# Designing a nanobody against Turicibacter PqqD

A methionine on a β-strand sat in the middle of the site on the target, coenzyme PQQ synthesis protein D (PqqD) from Turicibacter. To one side of it lay a pair of acidic residues, and to the other a largely hydrophobic surface formed by helices. Every structure and outcome described here was computed, and no binding was measured.

Target sequence: MTLSTVVERNHDIDATEIDGEKVMMDLERGQYFMLNGVGSVIWDLTAEPISVQGIVEKLIAEYEVTADECELEVKDFLHELHHANLVMIHA

Starting nanobody: QLQLVESGGGLVQAGGSLRLSCTASGSFDRMGWFRQGPGKEREFVAYIRTDDGSTYYADSVKGRFTISRDNAKNTLYLQMNSLKSEDTAVYYCAAVRLRGLLSPFVWGKGTRVTVSS

The predicted pose of the binder on its target:
């Protein structure tokens, strides 16, 4: 996964918001997850195809974090989401 | 090994009441109830934050259901009043231990509630 990698949320996943926290439901696999804090923000950014760099740029504009720290955290999180079938990787 | 065990389900007449219990074998940051009616997808009913006791309810149960927790017994309750036939479902206890930004749910096996009209 690189800064140019494009991701998009899996639109087959049902989601509901409970008091600002997202509950994600993969009904096919019977798996449910809760997204918290910045994770919910990142997932919202993936509503349409977006690059890792695009996500990092939006986060550093709103949060006190360096680009290098943000890139590492975003990549780790996107790998978790992809492993859980919550996002797709295009290229 | 985190476990959730529900009890208290049964057959009840419309307008009646039931109280569900869920005993946890460990600690969780969020606890709640979901339900799955015949031929339907599992849907949110209620949850509670274990740190400050804040509660949240689905619109369909507001004013009729009350979620609560007994910290000493590590037990979650759902008091269901003014029951309707559409409340017929398998009710699942659910809980989350927060671990970073993505936290999986832990589920009980469910307890069946049947509301006869």
């Amino acid at each position: 996964m690189t800064l140019s990698t494009v991701v998009e949320r899996n639109h087959d996943i049902d989601a509901t918001e409970i008091d600002g926290e997202k509950v994600m439901m993969d009904l096919e696999r019977g798996q449910y997850f809760m997204l918290n804090g910045v994770g919910s923000v990142i997932w919202d950014l993936t509503a349409e195809p977006i690059s890792v760099q695009g996500i990092v740029e939006k986060l550093i504009a709103e949060y006190e974090v360096t680009a290098d720290e943000c890139e590492l955290e975003v990549k780790d999180f996107l790998h978790e989401l992809h492993h859980a079938n919550l996002v797709m990787i295009h290229a | 090994q985190l476990q959730l065990v529900e009890s208290g389900g049964g057959l009840v007449q419309a307008g009646g009441s039931l109280r569900l219990s869920c005993t946890a074998s460990g600690s969780f940051d969020r606890m709640g109830w979901f339900r799955q009616g015949p031929g339907k997808e599992r849907e949110f009913v209620a949850y509670i934050r274990t740190d400050d006791g804040s509660t949240y309810y689905a619109d369909s149960v507001k004013g009729r259901f009350t979620i609560s927790r007994d910290n000493a017994k590590n037990t979650l309750y759902l008091q269901m009043n003014s029951l309707k036939s559409e409340d017929t479902a398998v009710y699942y206890c659910a809980a989350v231990r927060l671990r970073g930004l993505l936290s999986p749910f832990v589920w009980g096996k469910g307890t069946r509630v049947t509301v006869s009209s």

Numbering is sequential along each chain, with no antibody scheme applied. The methionine was target M34. The nanobody's third binding loop, CDR3, ran alongside it, with binder L101, S103 and F105 making backbone hydrogen bonds to target N36, M34 and Y32, respectively. On the acidic side, binder R30 formed a salt bridge with target E21, and binder R49 with target D19. Each trial edited the working design, meaning the best design so far.

Trial 1. L101G was predicted to be tolerated, with essentially no change, and the working design kept its leucine. That side chain lay against target G39 and F77. Glycine only grazed the surface and lost the backbone hydrogen bond to target N36, but a salt bridge appeared between binder R99 and target E80, which may have offset the loss.

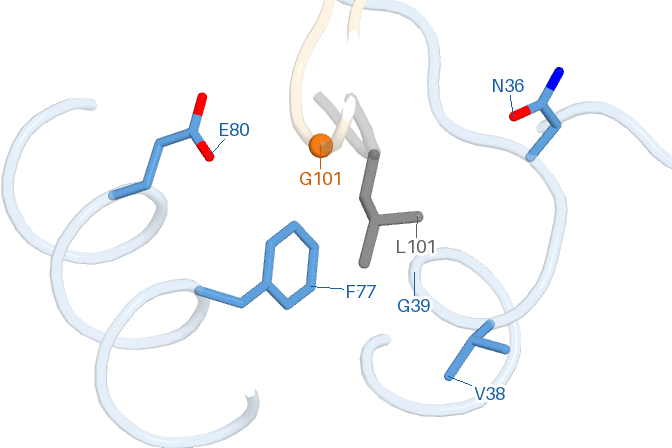
L101G, with the old side chain in gray, the new residue in orange, and target N36, V38, G39, F77 and E80 in blue. Here and below, any dashes link polar atoms that lie close in one sampled model; the text follows the consensus of the predictions, so the two can differ.

Trial 2. With R30N, the nanobody was predicted to bind far more weakly. The arginine, in the first binding loop, had paired with target E21 while resting on target M34, and without it the complex could not be modelled with confidence. Asparagine is shorter and uncharged, so it probably could not do both jobs. R30 stayed.

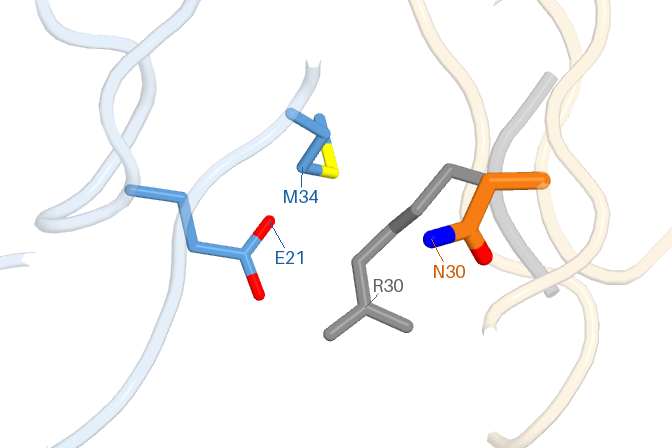
R30N, shown with target E21 and M34.

Trial 3. The predicted effect of V96I, L98R and P104I together was negative, and they were dropped. In the working design, binder V96 touched target M34, binder L98 skimmed target M34 and N36, and binder P104 leaned on target F33. The variant had no reliable placement on the target. Losing the proline may have loosened CDR3, but the three edits could not be separated.

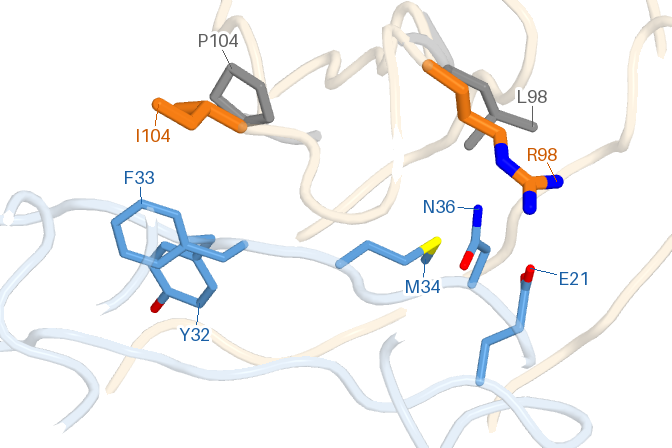
P104I and L98R, shown with target E21, Y32, F33, M34 and N36.

Trial 4. S103G was predicted to be advantageous and entered the working design. Glycine kept the backbone hydrogen bond to target M34, while its neighbours shifted. Binder L101 gained packing against target N36 and V38, and binder L102 exchanged target F33, L81 and L86 for F77. Removing the side chain plausibly let the loop settle differently along the strand.

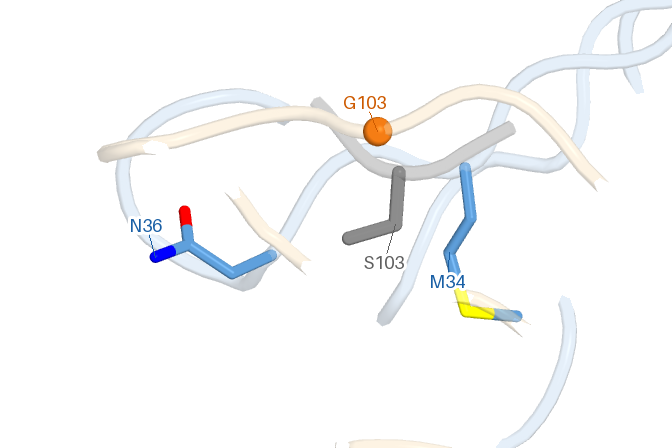
S103G beside target M34 and N36.

Trial 5. R99L combined with the reversion G103S was expected to give a much weaker binder, and neither was kept. Position 99 made no lasting target contact as arginine or leucine. Binder L102 returned to target F33 and L81, binder L101 lost its packing on target N36 and V38, and binder R49 lost a salt bridge to target E21. A new hydrogen bond from the binder G100 backbone to target N36 evidently did not compensate. Much of this reversed trial 4, which pointed to the serine, although R99L may have added to the cost.

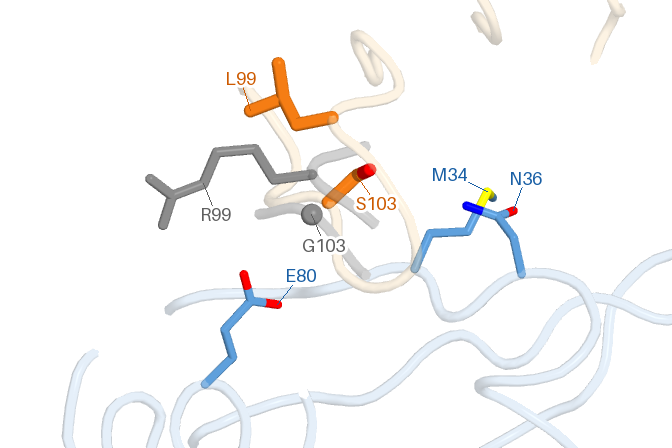
G103S and R99L, shown with target M34, N36 and E80.

Trial 6. The L102I variant was predicted to bind more tightly and became the working design. Isoleucine retained leucine's contacts with target L35, F77 and E80 and added target F33. The two side chains are the same size, but isoleucine branches nearer the backbone, a shape that apparently let it touch the phenylalanines of both strand and helix.

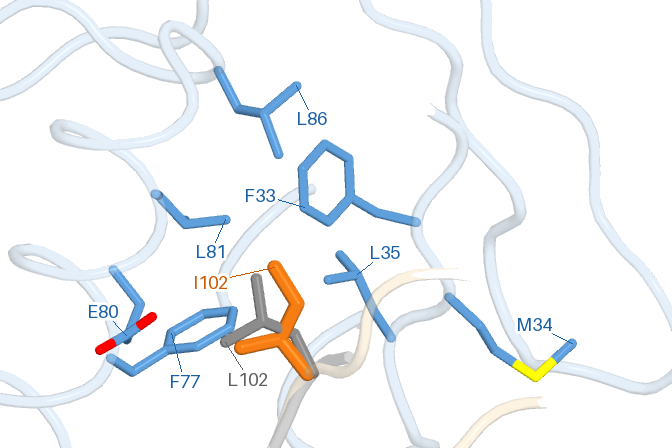
L102I among target F33, L35, F77, E80 and their neighbours.

Trial 7. L98K with the reversion I102L was predicted to be severely damaging, and the working design stood. No dependable complex emerged, so the new contacts were unknown. The reversion gave up the isoleucine that had reached target F33, while lysine put a charge where leucine had brushed target M34 and N36. Either could have contributed.

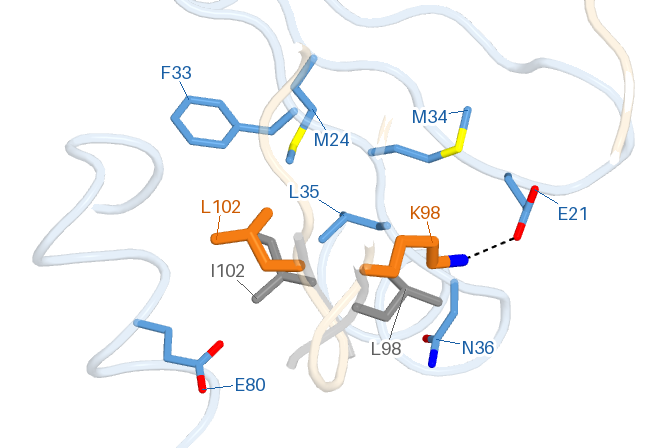
I102L and L98K, with target residues including E21, F33, M34, L35 and N36.

Trial 8. L101F together with F105I was expected to make a stronger binder, and both were carried forward. Binder F101 kept the backbone hydrogen bond to target N36 and the packing on target N36, V38, G39 and F77, then extended to target I42 and E73. Binder I105 gave up target M34 but held target V23, Y32 and F33, including the backbone bond to Y32. The larger ring at 101 probably filled the space between the helices better, though this trial alone could not assign the credit.

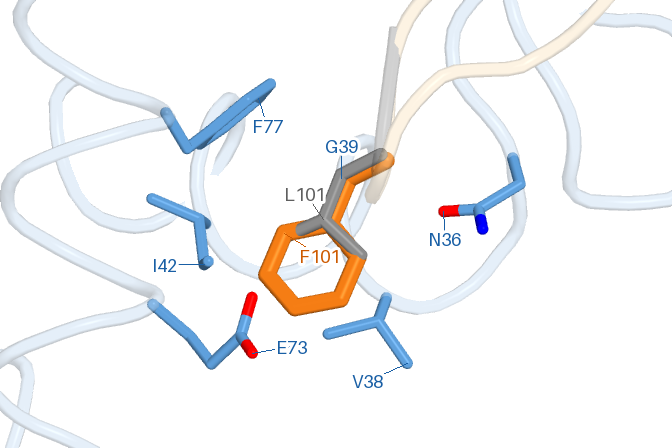
L101F, shown with target N36, V38, G39, I42, E73 and F77.

Trial 9. For R30M, F101A and G103V together, the predicted effect was strongly negative, and all were discarded. The nanobody's position on the target became uncertain. Methionine removed the charge that paired with target E21, alanine removed the ring lying against the helices, and valine added bulk where the backbone met target M34. Each was a plausible cause, and none was isolated.

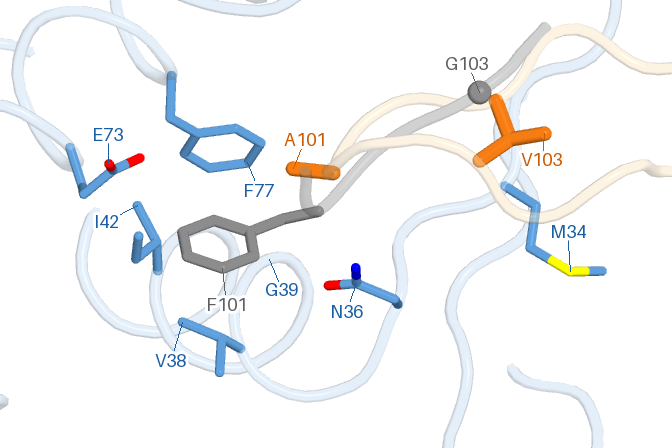
F101A and G103V, with target residues including M34, N36, I42 and F77.

Trial 10. With L98Y and F101V, the nanobody was predicted to bind much more weakly, so neither was adopted. The tyrosine looked useful, replacing a glancing contact with a hydrogen bond to target E21 and packing on target M34, L35 and N36. Valine, however, lost target V38, I42 and E73, while binder I102 lost target F77 and binder I105 lost target V23. Whatever the tyrosine offered was apparently outweighed.

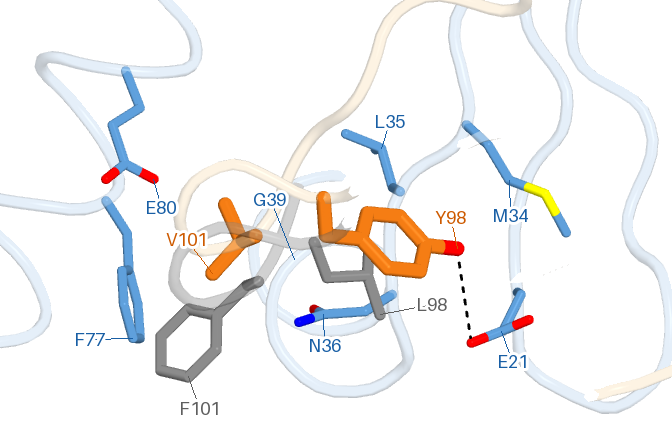
F101V and L98Y, with target residues including E21, M34, N36 and F77.

Trial 11. D51A, D52S and R97K were jointly predicted to be advantageous and joined the working design. None of these positions touched the target consistently, before or after. Contacts shifted around target D19, which gained packing from binder Y47 and a hydrogen bond from binder R49 to its backbone, but lost its hydrogen bond with binder Y56. Removing two negative charges from the second binding loop may have eased the approach to this acidic patch, but the contacts gave no clear explanation.

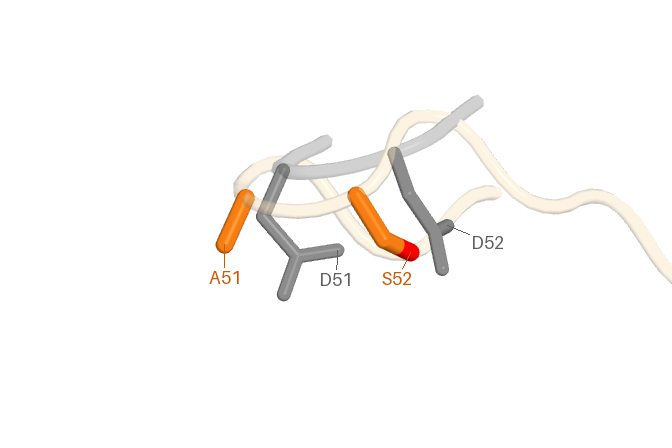
D51A and D52S, with no target residue near enough to be drawn.

Trial 12. F101N with I102W was expected to yield a weaker binder and was set aside. Asparagine added a hydrogen bond to target N36 but lost target G39, I42 and E73. Tryptophan kept isoleucine's partners, reached target L81, A84 and L86, and hydrogen-bonded to target E80. Elsewhere, binder F34 gained target V23, and binder I105 lost a backbone hydrogen bond to target Q31. The wider reach at 102 may have cushioned the loss of the ring at 101, but tryptophan was never tried alone.

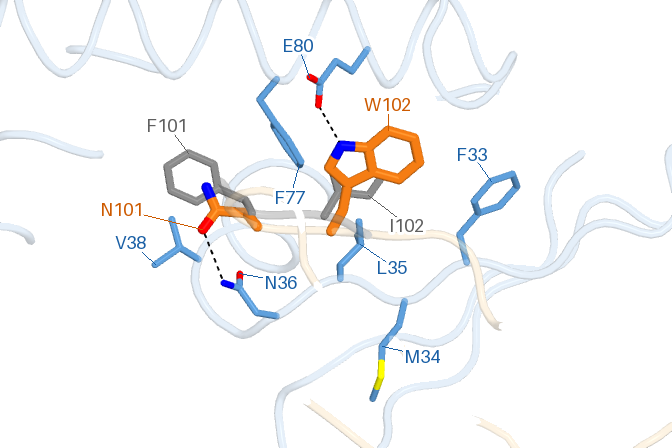
F101N and I102W, with target residues including F33, L35, N36, F77 and E80.

Trial 13. F101V alone was predicted to be highly damaging, and phenylalanine stayed. Valine preserved the backbone bond to target N36 and still touched target G39 and F77, but again fell short of target V38, I42 and E73. Binder I105 also lost its bond to target Q31. This edit was enough to produce a loss like that in trial 10, suggesting that position 101 needed reach as well as hydrophobicity. Since glycine had matched leucine in the starting design, size was probably not the whole explanation.

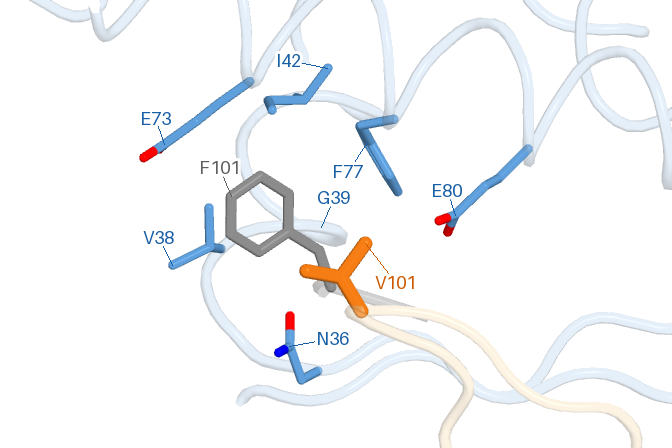
F101V, shown with target N36, V38, G39, I42, E73, F77 and E80.

Trial 14. The predicted effect of Y47W with G100E was negative, and both were left behind. Tryptophan still lay against target I18 and M34, but lost the tyrosine's hydrogen bond to target E21 and its contact with target D19. Binder E100 gained a backbone hydrogen bond to target N36, yet brought its negative charge close to target E73. Binder F34 picked up target I18, while binder I105 lost target V23. The missing hydroxyl and the charge repulsion were both reasonable suspects.

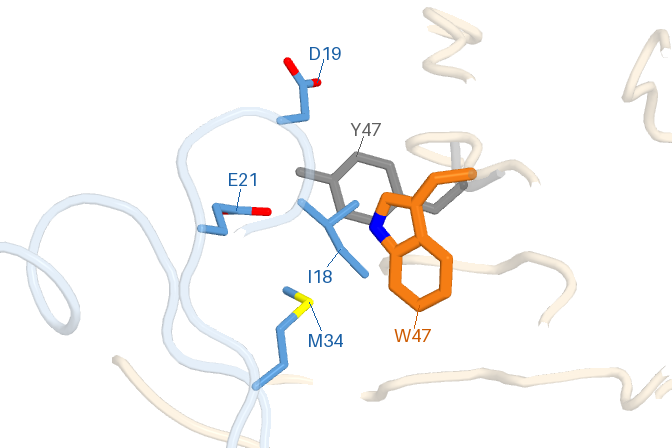
Y47W beside target I18, D19, E21 and M34.

Trial 15. The V96W variant was predicted to bind far more weakly, so valine was retained. Tryptophan touched target M34, as valine had, and found no new partner. Meanwhile binder R30 lost target M34, binder Y47 lost target D19, and binder I105 lost its bond to target Q31. The bulky indole probably crowded the space around the methionine and displaced its neighbours.

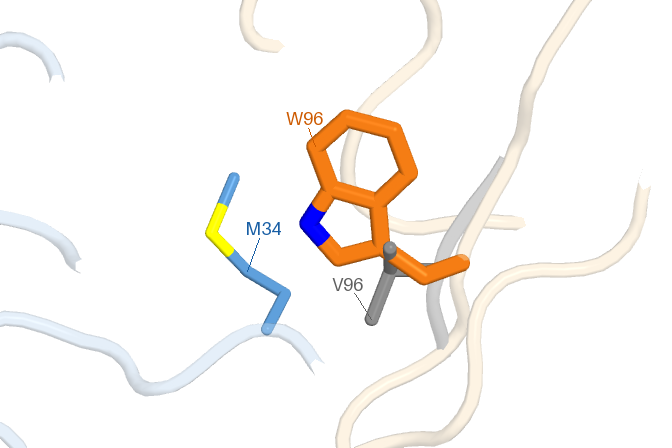
V96W beside target M34.

Trial 16. G103R was expected to make a much weaker binder and was not kept. Glycine had hydrogen-bonded to the backbone of target M34, whereas arginine left no trustworthy model of the complex. Given that even serine had fared worse than glycine, there was probably little room for a side chain where the two backbones met.

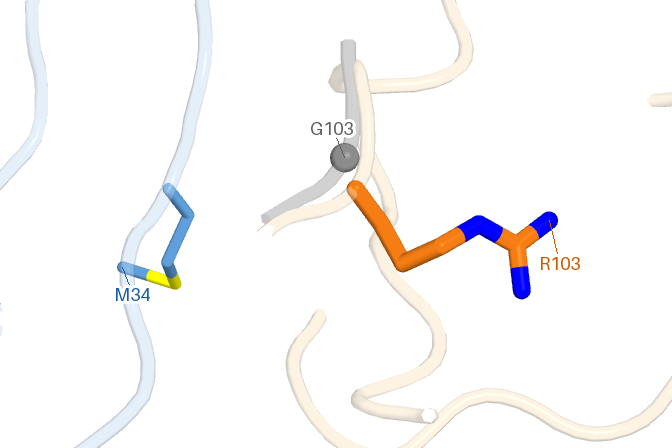
G103R, shown with target M34.

The best design overall was the one reached in trial 11, carrying D51A, D52S, R97K, L101F, L102I, S103G and F105I. It was predicted to bind far more tightly than the starting nanobody, and its interface was modelled with confidence.

Final nanobody: QLQLVESGGGLVQAGGSLRLSCTASGSFDRMGWFRQGPGKEREFVAYIRTASGSTYYADSVKGRFTISRDNAKNTLYLQMNSLKSEDTAVYYCAAVKLRGFIGPIVWGKGTRVTVSS

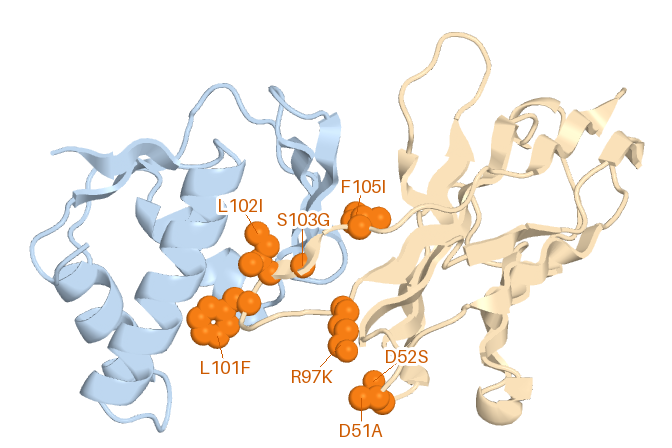
The whole final complex, with the target in pale blue, the binder in pale orange, and side chains that differ from the start as orange spheres.

Against this target, the predictions favored a CDR3 whose backbone at 101, 103 and 105 paired with target N36, M34 and Y32. Along that stretch they preferred a large aromatic residue at 101, reaching target I42 and E73, isoleucine at 102, spanning target F33 and F77, and glycine at 103. A hydrophobic residue at binder 105 covered target V23, Y32 and F33, although isoleucine was never tested there alone.

Around target M34 and the acidic patch, the predictions favored arginine at binder 30 and a compact valine at 96. The best design also kept binder Y47 and R49 against target D19 and E21, and carried neutral residues at 51 and 52, though none of these was tested singly. The clearest things to avoid were asparagine at 30, valine at 101, and bulk at 96 or 103. A negative charge near target E73 was a more tentative hazard.